A nanobody against a bacterial DUF985 domain-containing protein

The surface that this nanobody covered on its target, a bacterial DUF985 domain-containing protein, consisted mostly of loops and neighbouring strands. It offered exposed aromatic and aliphatic side chains, an accessible stretch of backbone, and a loop rich in basic residues. All structures and binding effects described here were inferred by computation, and none was observed experimentally.

Target sequence: MTKNDWITQLRLEPHPVEGGYFRRAYQSDYLCDDVPYAKTARRLMTSIFYMLTDDSPIGYLHVNHADIMHYFHAGSPLRYLIVHPDGQLQRARLGANPAAGEQLQLLVKGGCWKTAILDAGQFSLLSEAVSPGFQYSDMALITGQELQTRFPALWPELKNYTKEPHDA

Starting nanobody: QVQLQESGGGLVQAGGSLRLSCAASGSSFRFNSTGWYRQAPGKQRELLASIEYDGDTNYADSVKDRFTISRDNAKNTVYLQINSLKPEDTAVYYCNSRRLTPGGTTEDYWGQGTQVTVSS

Numbering is sequential along each chain and follows no antibody scheme. At the start, the binder's Phe31, Tyr53 and Asp54 gathered around target Tyr136, while its Glu52 hydrogen-bonded to target Gln135 and Ser137 and its Asp56 paired with target Arg43. In CDR3, Leu100 lay against target Val63, Asn64, His65, Asp138 and Met139. Each mutant was made from, and compared with, the best design so far, called the working design.

1. Under D54K, in CDR2, the interface was predicted to become much weaker. Asp54 had rested against target Tyr136, whereas the lysine mutant could not be placed reliably. Reversing a charge near a surface bearing several arginines may have been costly, and the starting design was retained.

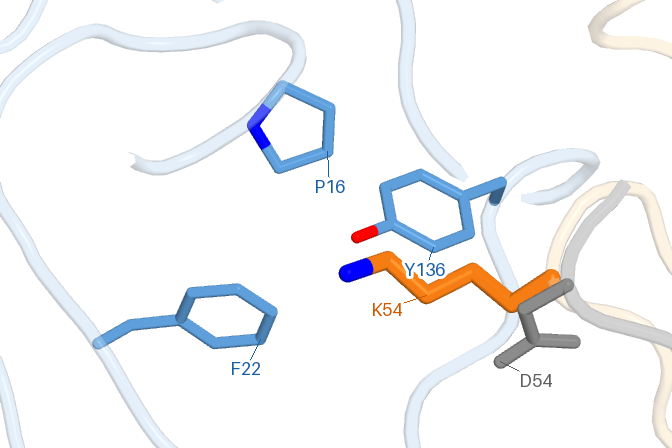
D54K laid onto the earlier pose, with the old side chain gray, the new one orange, and target Pro16, Phe22 and Tyr136 blue. Here and below, any dashes link polar atoms that lie close in one sampled model; the text follows the consensus of the predictions, so the two can differ.

2. For Y53L, also in CDR2, the computed verdict on binding was strongly unfavorable. Tyr53 had leaned on target Tyr136, and with leucine no dependable binding arrangement emerged. A branched hydrophobic group was evidently no substitute for the ring, although the contacts did not show why.

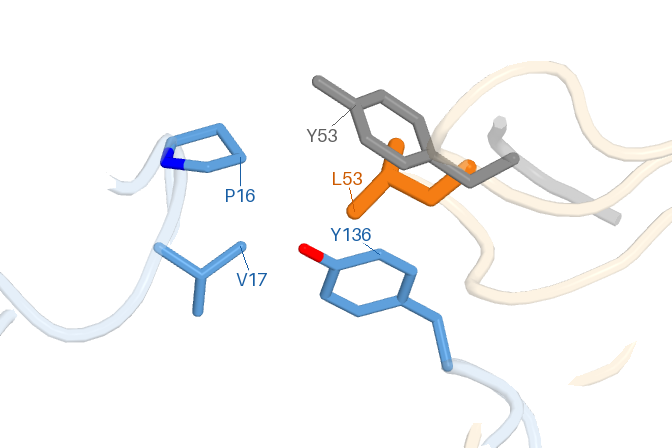
Y53L beside target Pro16, Val17 and Tyr136.

3. With T101E engineered into CDR3, the nanobody was expected to be a looser partner. Thr101 had only grazed target Val63 and Ala140, and glutamate grazed Ala140 alone, against which binder Leu100 now also packed. Bringing a carboxylate near nonpolar groups without a compensating partner may explain the loss.

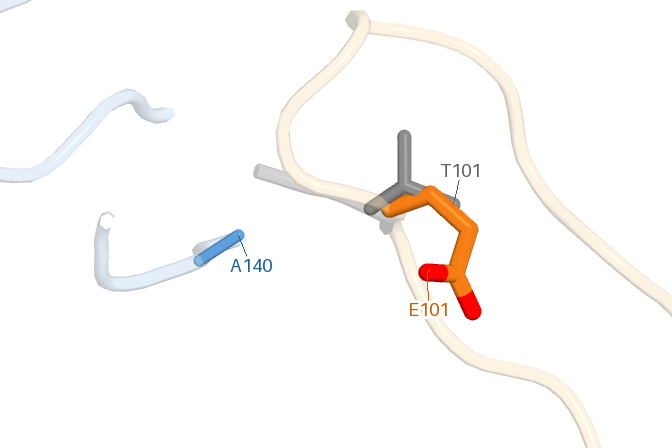
T101E with target Ala140.

4. Under G103S, in CDR3, the modelled interface became neither stronger nor weaker. Glycine had made glancing contact with target Trp113 and Arg150. In the mutant, the backbones of binder Ser103 and Pro102 both hydrogen-bonded to Arg150. Such bonds often just replace bonds to water, and the mutation was not kept.

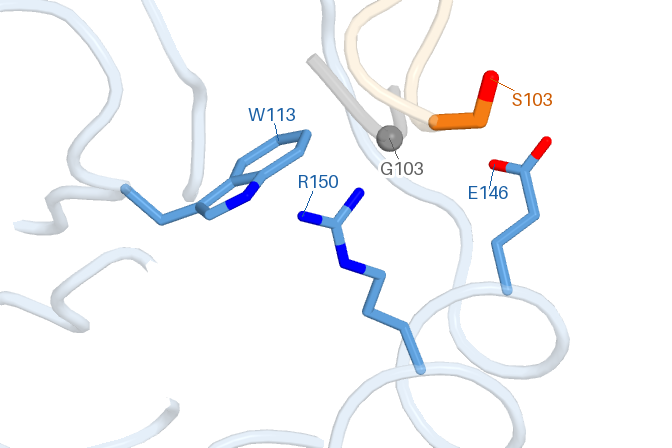
G103S near target Trp113, Glu146 and Arg150.

5. The predicted verdict on S33T, in CDR1, was unfavorable. Ser33 had scarcely reached target Ser137, and the threonine mutant had no trustworthy placement. The extra methyl group may have crowded the site or altered the loop's conformation.

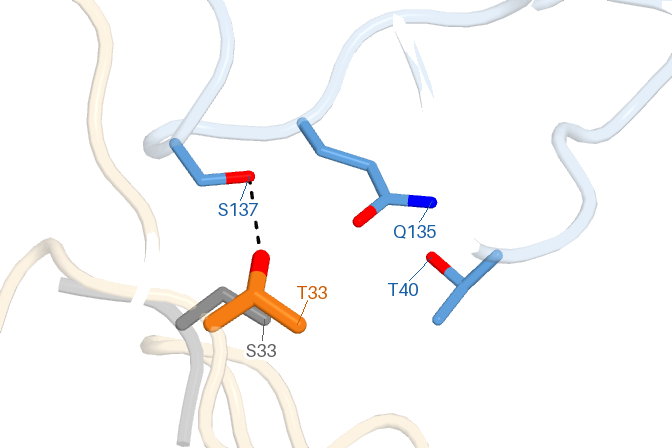
S33T with target Thr40, Gln135 and Ser137.

6. With Y53A, the nanobody was predicted to be a much tighter partner. Alanine still touched target Tyr136, and the surrounding contacts shifted. Binder Phe31 gained a backbone-to-backbone hydrogen bond with target Ser137, and target Thr40 gained packing from binder Ser50 and a hydrogen bond from binder Glu52. Glu52 gave up its bonds to target Gln135 and the Ser137 backbone, while binder Asp54 left Tyr136. Removing the ring may have let the loops settle differently, in a way leucine had not. This mutant became the working design.

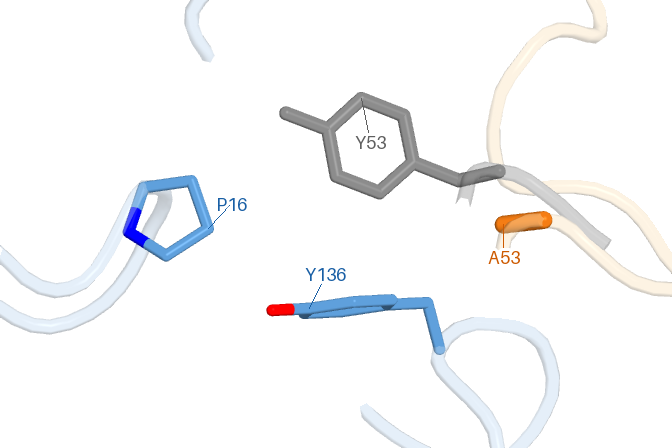
Y53A beside target Pro16 and Tyr136.

7. Under G103N, the interface was computed to remain about as strong. In the new working design, the Gly103 backbone already hydrogen-bonded to target Arg150, and asparagine preserved this bond, which needs no side chain. Binder Pro102 added packing against target Ala140 and Leu141 without evident benefit, so glycine stayed.

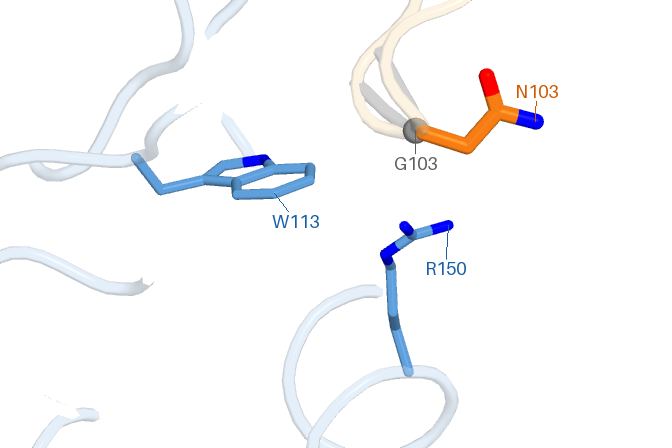
G103N with target Trp113 and Arg150.

8. For S33R, the modelled binding verdict was unfavorable. Serine had brushed target Thr40 and Ser137, whereas arginine reached out to hydrogen-bond with the backbone of target Ala38. The binder's Leu47, Ser50 and Glu52 all lost their hold on Thr40. Together with the threonine result, this suggested little tolerance for anything larger than serine.

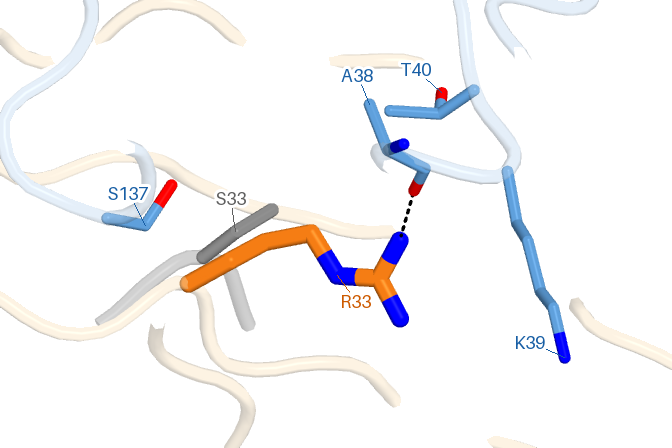
S33R among target Ala38, Lys39, Thr40 and Ser137.

9. With F31A in CDR1, the target was expected to find the nanobody a far looser partner. Phe31 had packed against target Val17 and Tyr136 while its backbone bonded to that of Ser137. The alanine mutant could not be positioned with confidence. The ring probably served as an anchor, covering nonpolar surface beyond the reach of a methyl group.

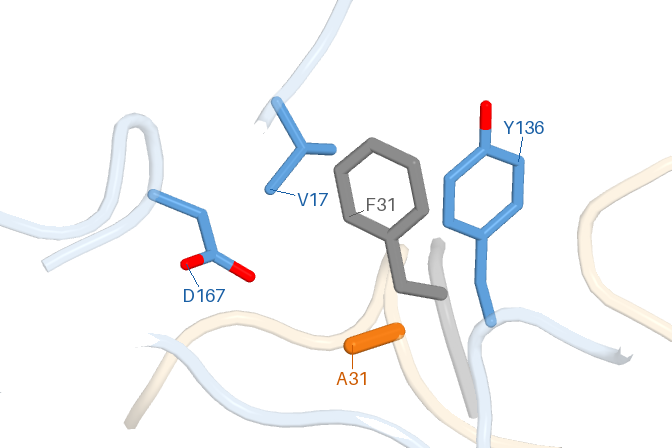
F31A laid onto the earlier pose, with target Val17, Tyr136 and Asp167.

10. Under T106W, in CDR3, the predicted interface became weaker. Threonine's hydrogen bond to target His65 gave way to packing of the indole against target Tyr37, His65 and Asp138. Meanwhile, binder Leu100 lost target Val63 and Asn64, and binder Leu47 lost target Thr40. The large ring apparently did not repay the loss of a polar bond and the disturbance of existing packing.

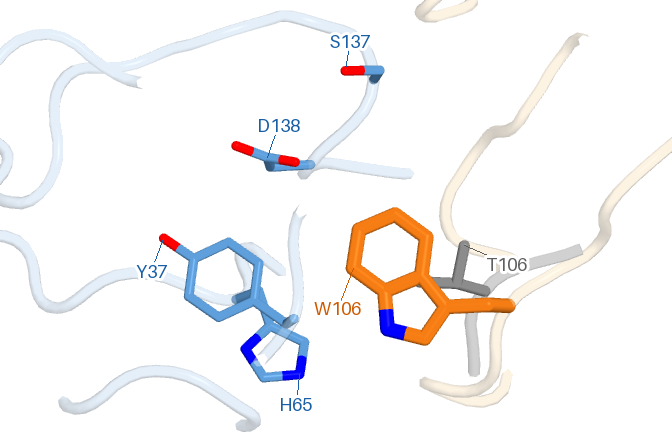
T106W with target Tyr37, His65, Ser137 and Asp138.

11. The computed verdict on L100I was neutral. Isoleucine kept leucine's contacts with target Val63, Asn64, His65, Asp138 and Met139, as well as the backbone bond to Ser137. It also reached target Ala140, and binder Arg99 bonded to the backbone of target Met139. The site seemed to accept either aliphatic shape, and leucine was retained.

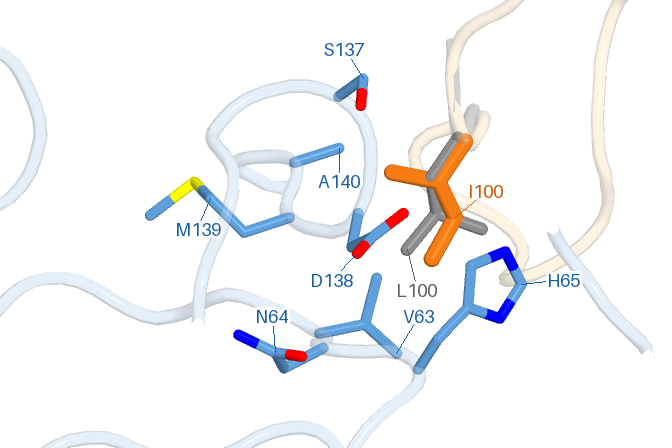
L100I among target Val63, Asn64, His65 and Ser137 through Ala140.

12. With R98Q in CDR3, the nanobody was predicted to be an essentially unchanged partner. Arg98 had bonded to the backbone of target Tyr37 and lain against target Lys39 despite their like charges. Glutamine removed that repulsion, kept the packing and bonded to the Lys39 backbone. The binder's own Tyr37, Asn96 and Trp110 also engaged Lys39. However, binder Glu52 lost its bond to target Ser137, and binder Asp54 lost a salt bridge with target Arg24. Gains and losses plausibly cancelled, and arginine stayed.

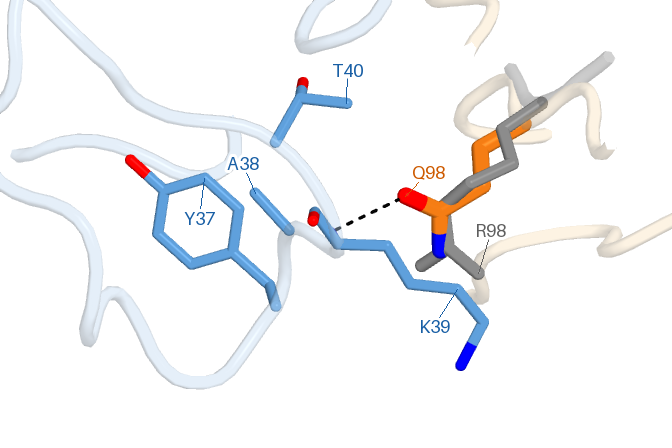
R98Q beside target Tyr37, Ala38, Lys39 and Thr40.

13. Under N58W, in CDR2, the interface was predicted to become stronger. Asparagine had made only marginal contact with target Leu31 and Ala41, whereas tryptophan packed against target Thr40. The binder's Leu47, Ser50 and Glu52 released Thr40, with Leu47 moving to target Lys39. A broad ring at an underused position probably covered this loop better than the contacts it displaced. The mutation joined Y53A in the working design.

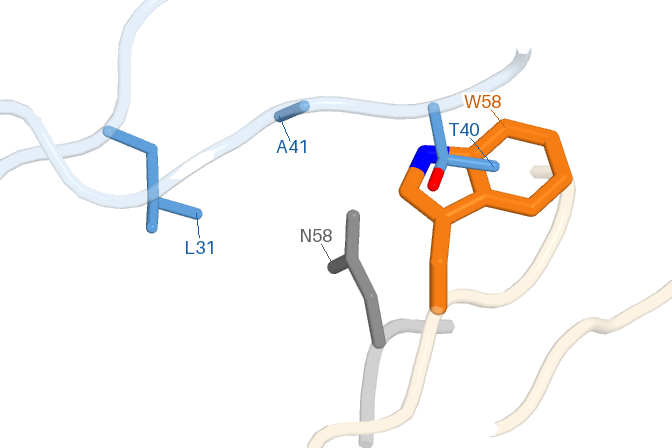
N58W with target Leu31, Thr40 and Ala41.

14. For G104F, in CDR3, the computed binding verdict was favorable. Glycine had only skimmed target His65 and Trp113, while phenylalanine lay against target Val63, His65 and Gly111. Binder Pro102 gained packing with target Trp113, binder Leu100 exchanged target Val63 and Asn64 for Ala140, and binder Arg98 lost its bond to the target Tyr37 backbone. The ring appeared to bury surface that glycine could not, and it was carried forward in the working design.

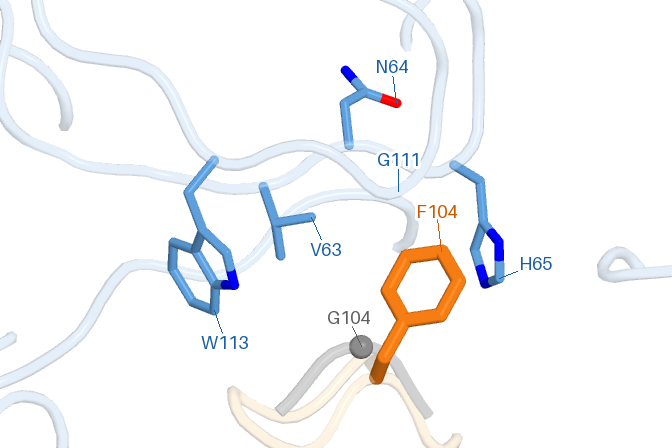
G104F among target Val63, Asn64, His65, Gly111 and Trp113.

15. With A53E, the nanobody was expected to bind about as tightly as before. Glutamate rested against target Tyr136 as alanine had, while binder Leu100 lost contact with target Ala140. Smallness alone therefore did not explain position 53. A flexible chain may have fitted where the bulkier tyrosine and leucine had not, though those were tested in an earlier design. Alanine was kept.

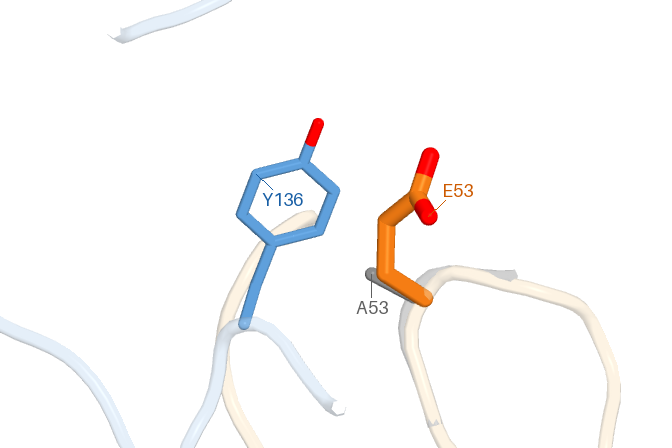
A53E beside target Tyr136.

16. Under F31R, the modelled interface became weaker. Arginine preserved the packing with target Val17 and Tyr136 and the backbone bond to Ser137, and it added a salt bridge to target Asp167, but it lost target Pro16. Contacts between CDR3 and target Trp113, Ala140 and Ile142 were also rearranged. An ion pair, which carries a desolvation cost, seemed a poor exchange for aromatic packing, and phenylalanine remained.

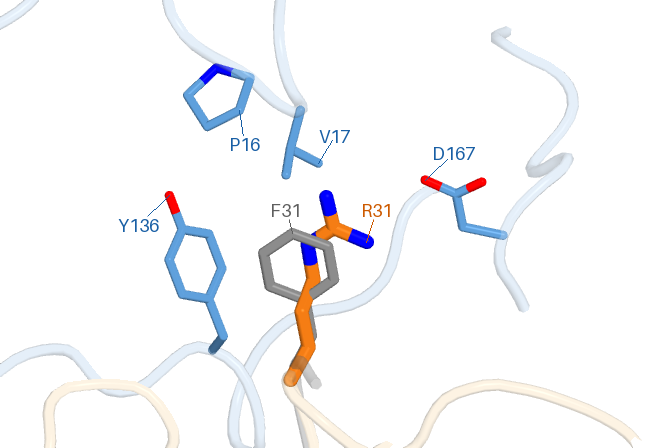
F31R with target Pro16, Val17, Tyr136 and Asp167.

17. For G103N, now made alongside binder Trp58 and Phe104, the predicted verdict was neutral. Glycine and asparagine each made only faint contact with target Arg150, and no other contacts changed. The side chain again seemed to contribute little, and the working design stood.

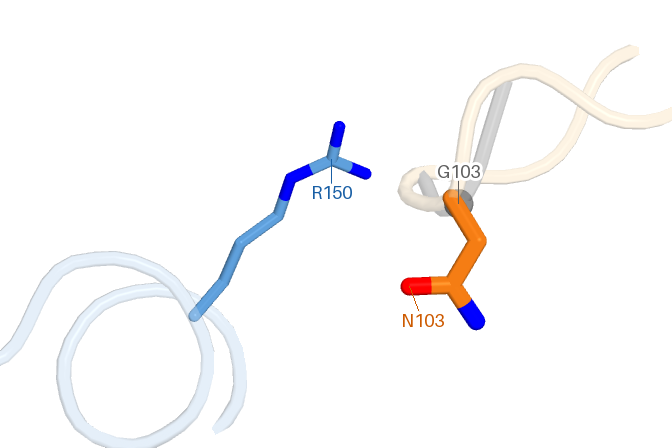
G103N near target Arg150.

18. With F104H, the nanobody was computed to be a looser partner. Histidine kept contact with target Val63 and Gly111 but replaced packing against His65 with a hydrogen bond. Binder Pro102 lost its packing with target Trp113, although binder Leu100 regained target Val63 and Asn64 and binder Ser28 reached target Ala168. The patch apparently preferred a nonpolar ring to a smaller polar one, so phenylalanine was retained.

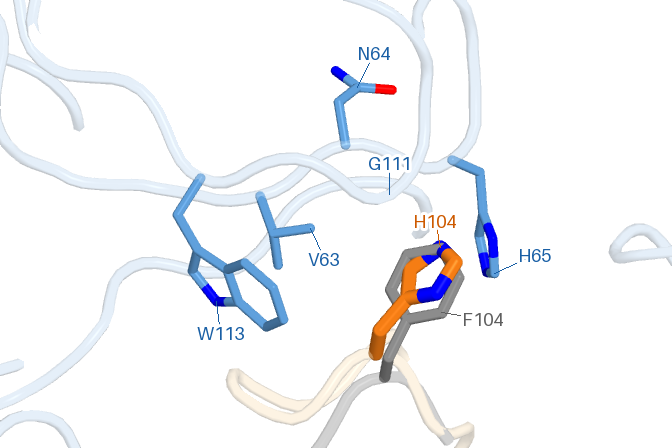
F104H among target Val63, Asn64, His65, Gly111 and Trp113.

The best design overall carried Y53A, N58W and G104F, and it was predicted to bind far better than the starting nanobody, with a confidently modelled interface.

Final sequence: QVQLQESGGGLVQAGGSLRLSCAASGSSFRFNSTGWYRQAPGKQRELLASIEADGDTWYADSVKDRFTISRDNAKNTVYLQINSLKPEDTAVYYCNSRRLTPGFTTEDYWGQGTQVTVSS

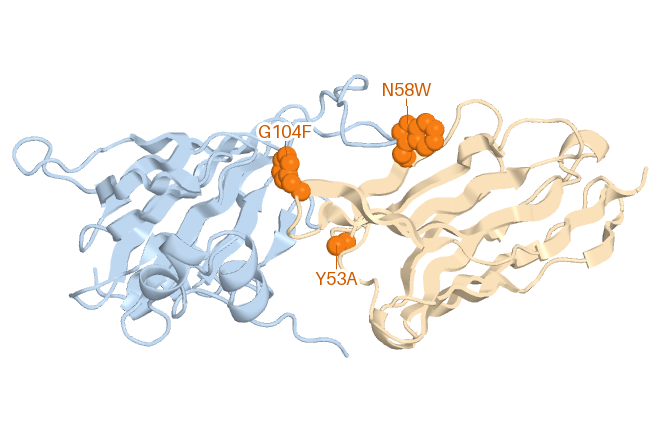
The final complex, with the target pale blue, the binder pale orange, and the side chains from Y53A, N58W and G104F as orange spheres.

The predictions favored a binder that covered the target's exposed patches with hydrophobic side chains. Phe31 lay over target Pro16, Val17 and Tyr136, Trp58 over target Thr40, and Phe104 over target Val63, His65 and Gly111. Leucine or isoleucine suited binder position 100, against target His65, Asp138 and Met139, with binder Pro102 nearby on target Trp113. The backbones of binder residues 31 and 100 both bonded to that of target Ser137. An acidic CDR2 complemented the basic surface, with Glu52, Asp54 and Asp56 meeting target Arg42, Arg24 and Arg43 respectively, although only Asp54 was probed by mutation.

Elsewhere on the binder, the predictions favored alanine at 53, where glutamate was also tolerated, serine at 33 and a hydrogen-bonding threonine at 106. Positions 98 and 103 were indifferent to the substitutions tried. The changes to avoid were lysine at 54, glutamate at 101, tyrosine or leucine at 53, added bulk at 33 or 106, and smaller or more polar replacements for the phenylalanines at 31 and 104. At those two sites, a new salt bridge or hydrogen bond did not make up for the nonpolar ring in predicted binding.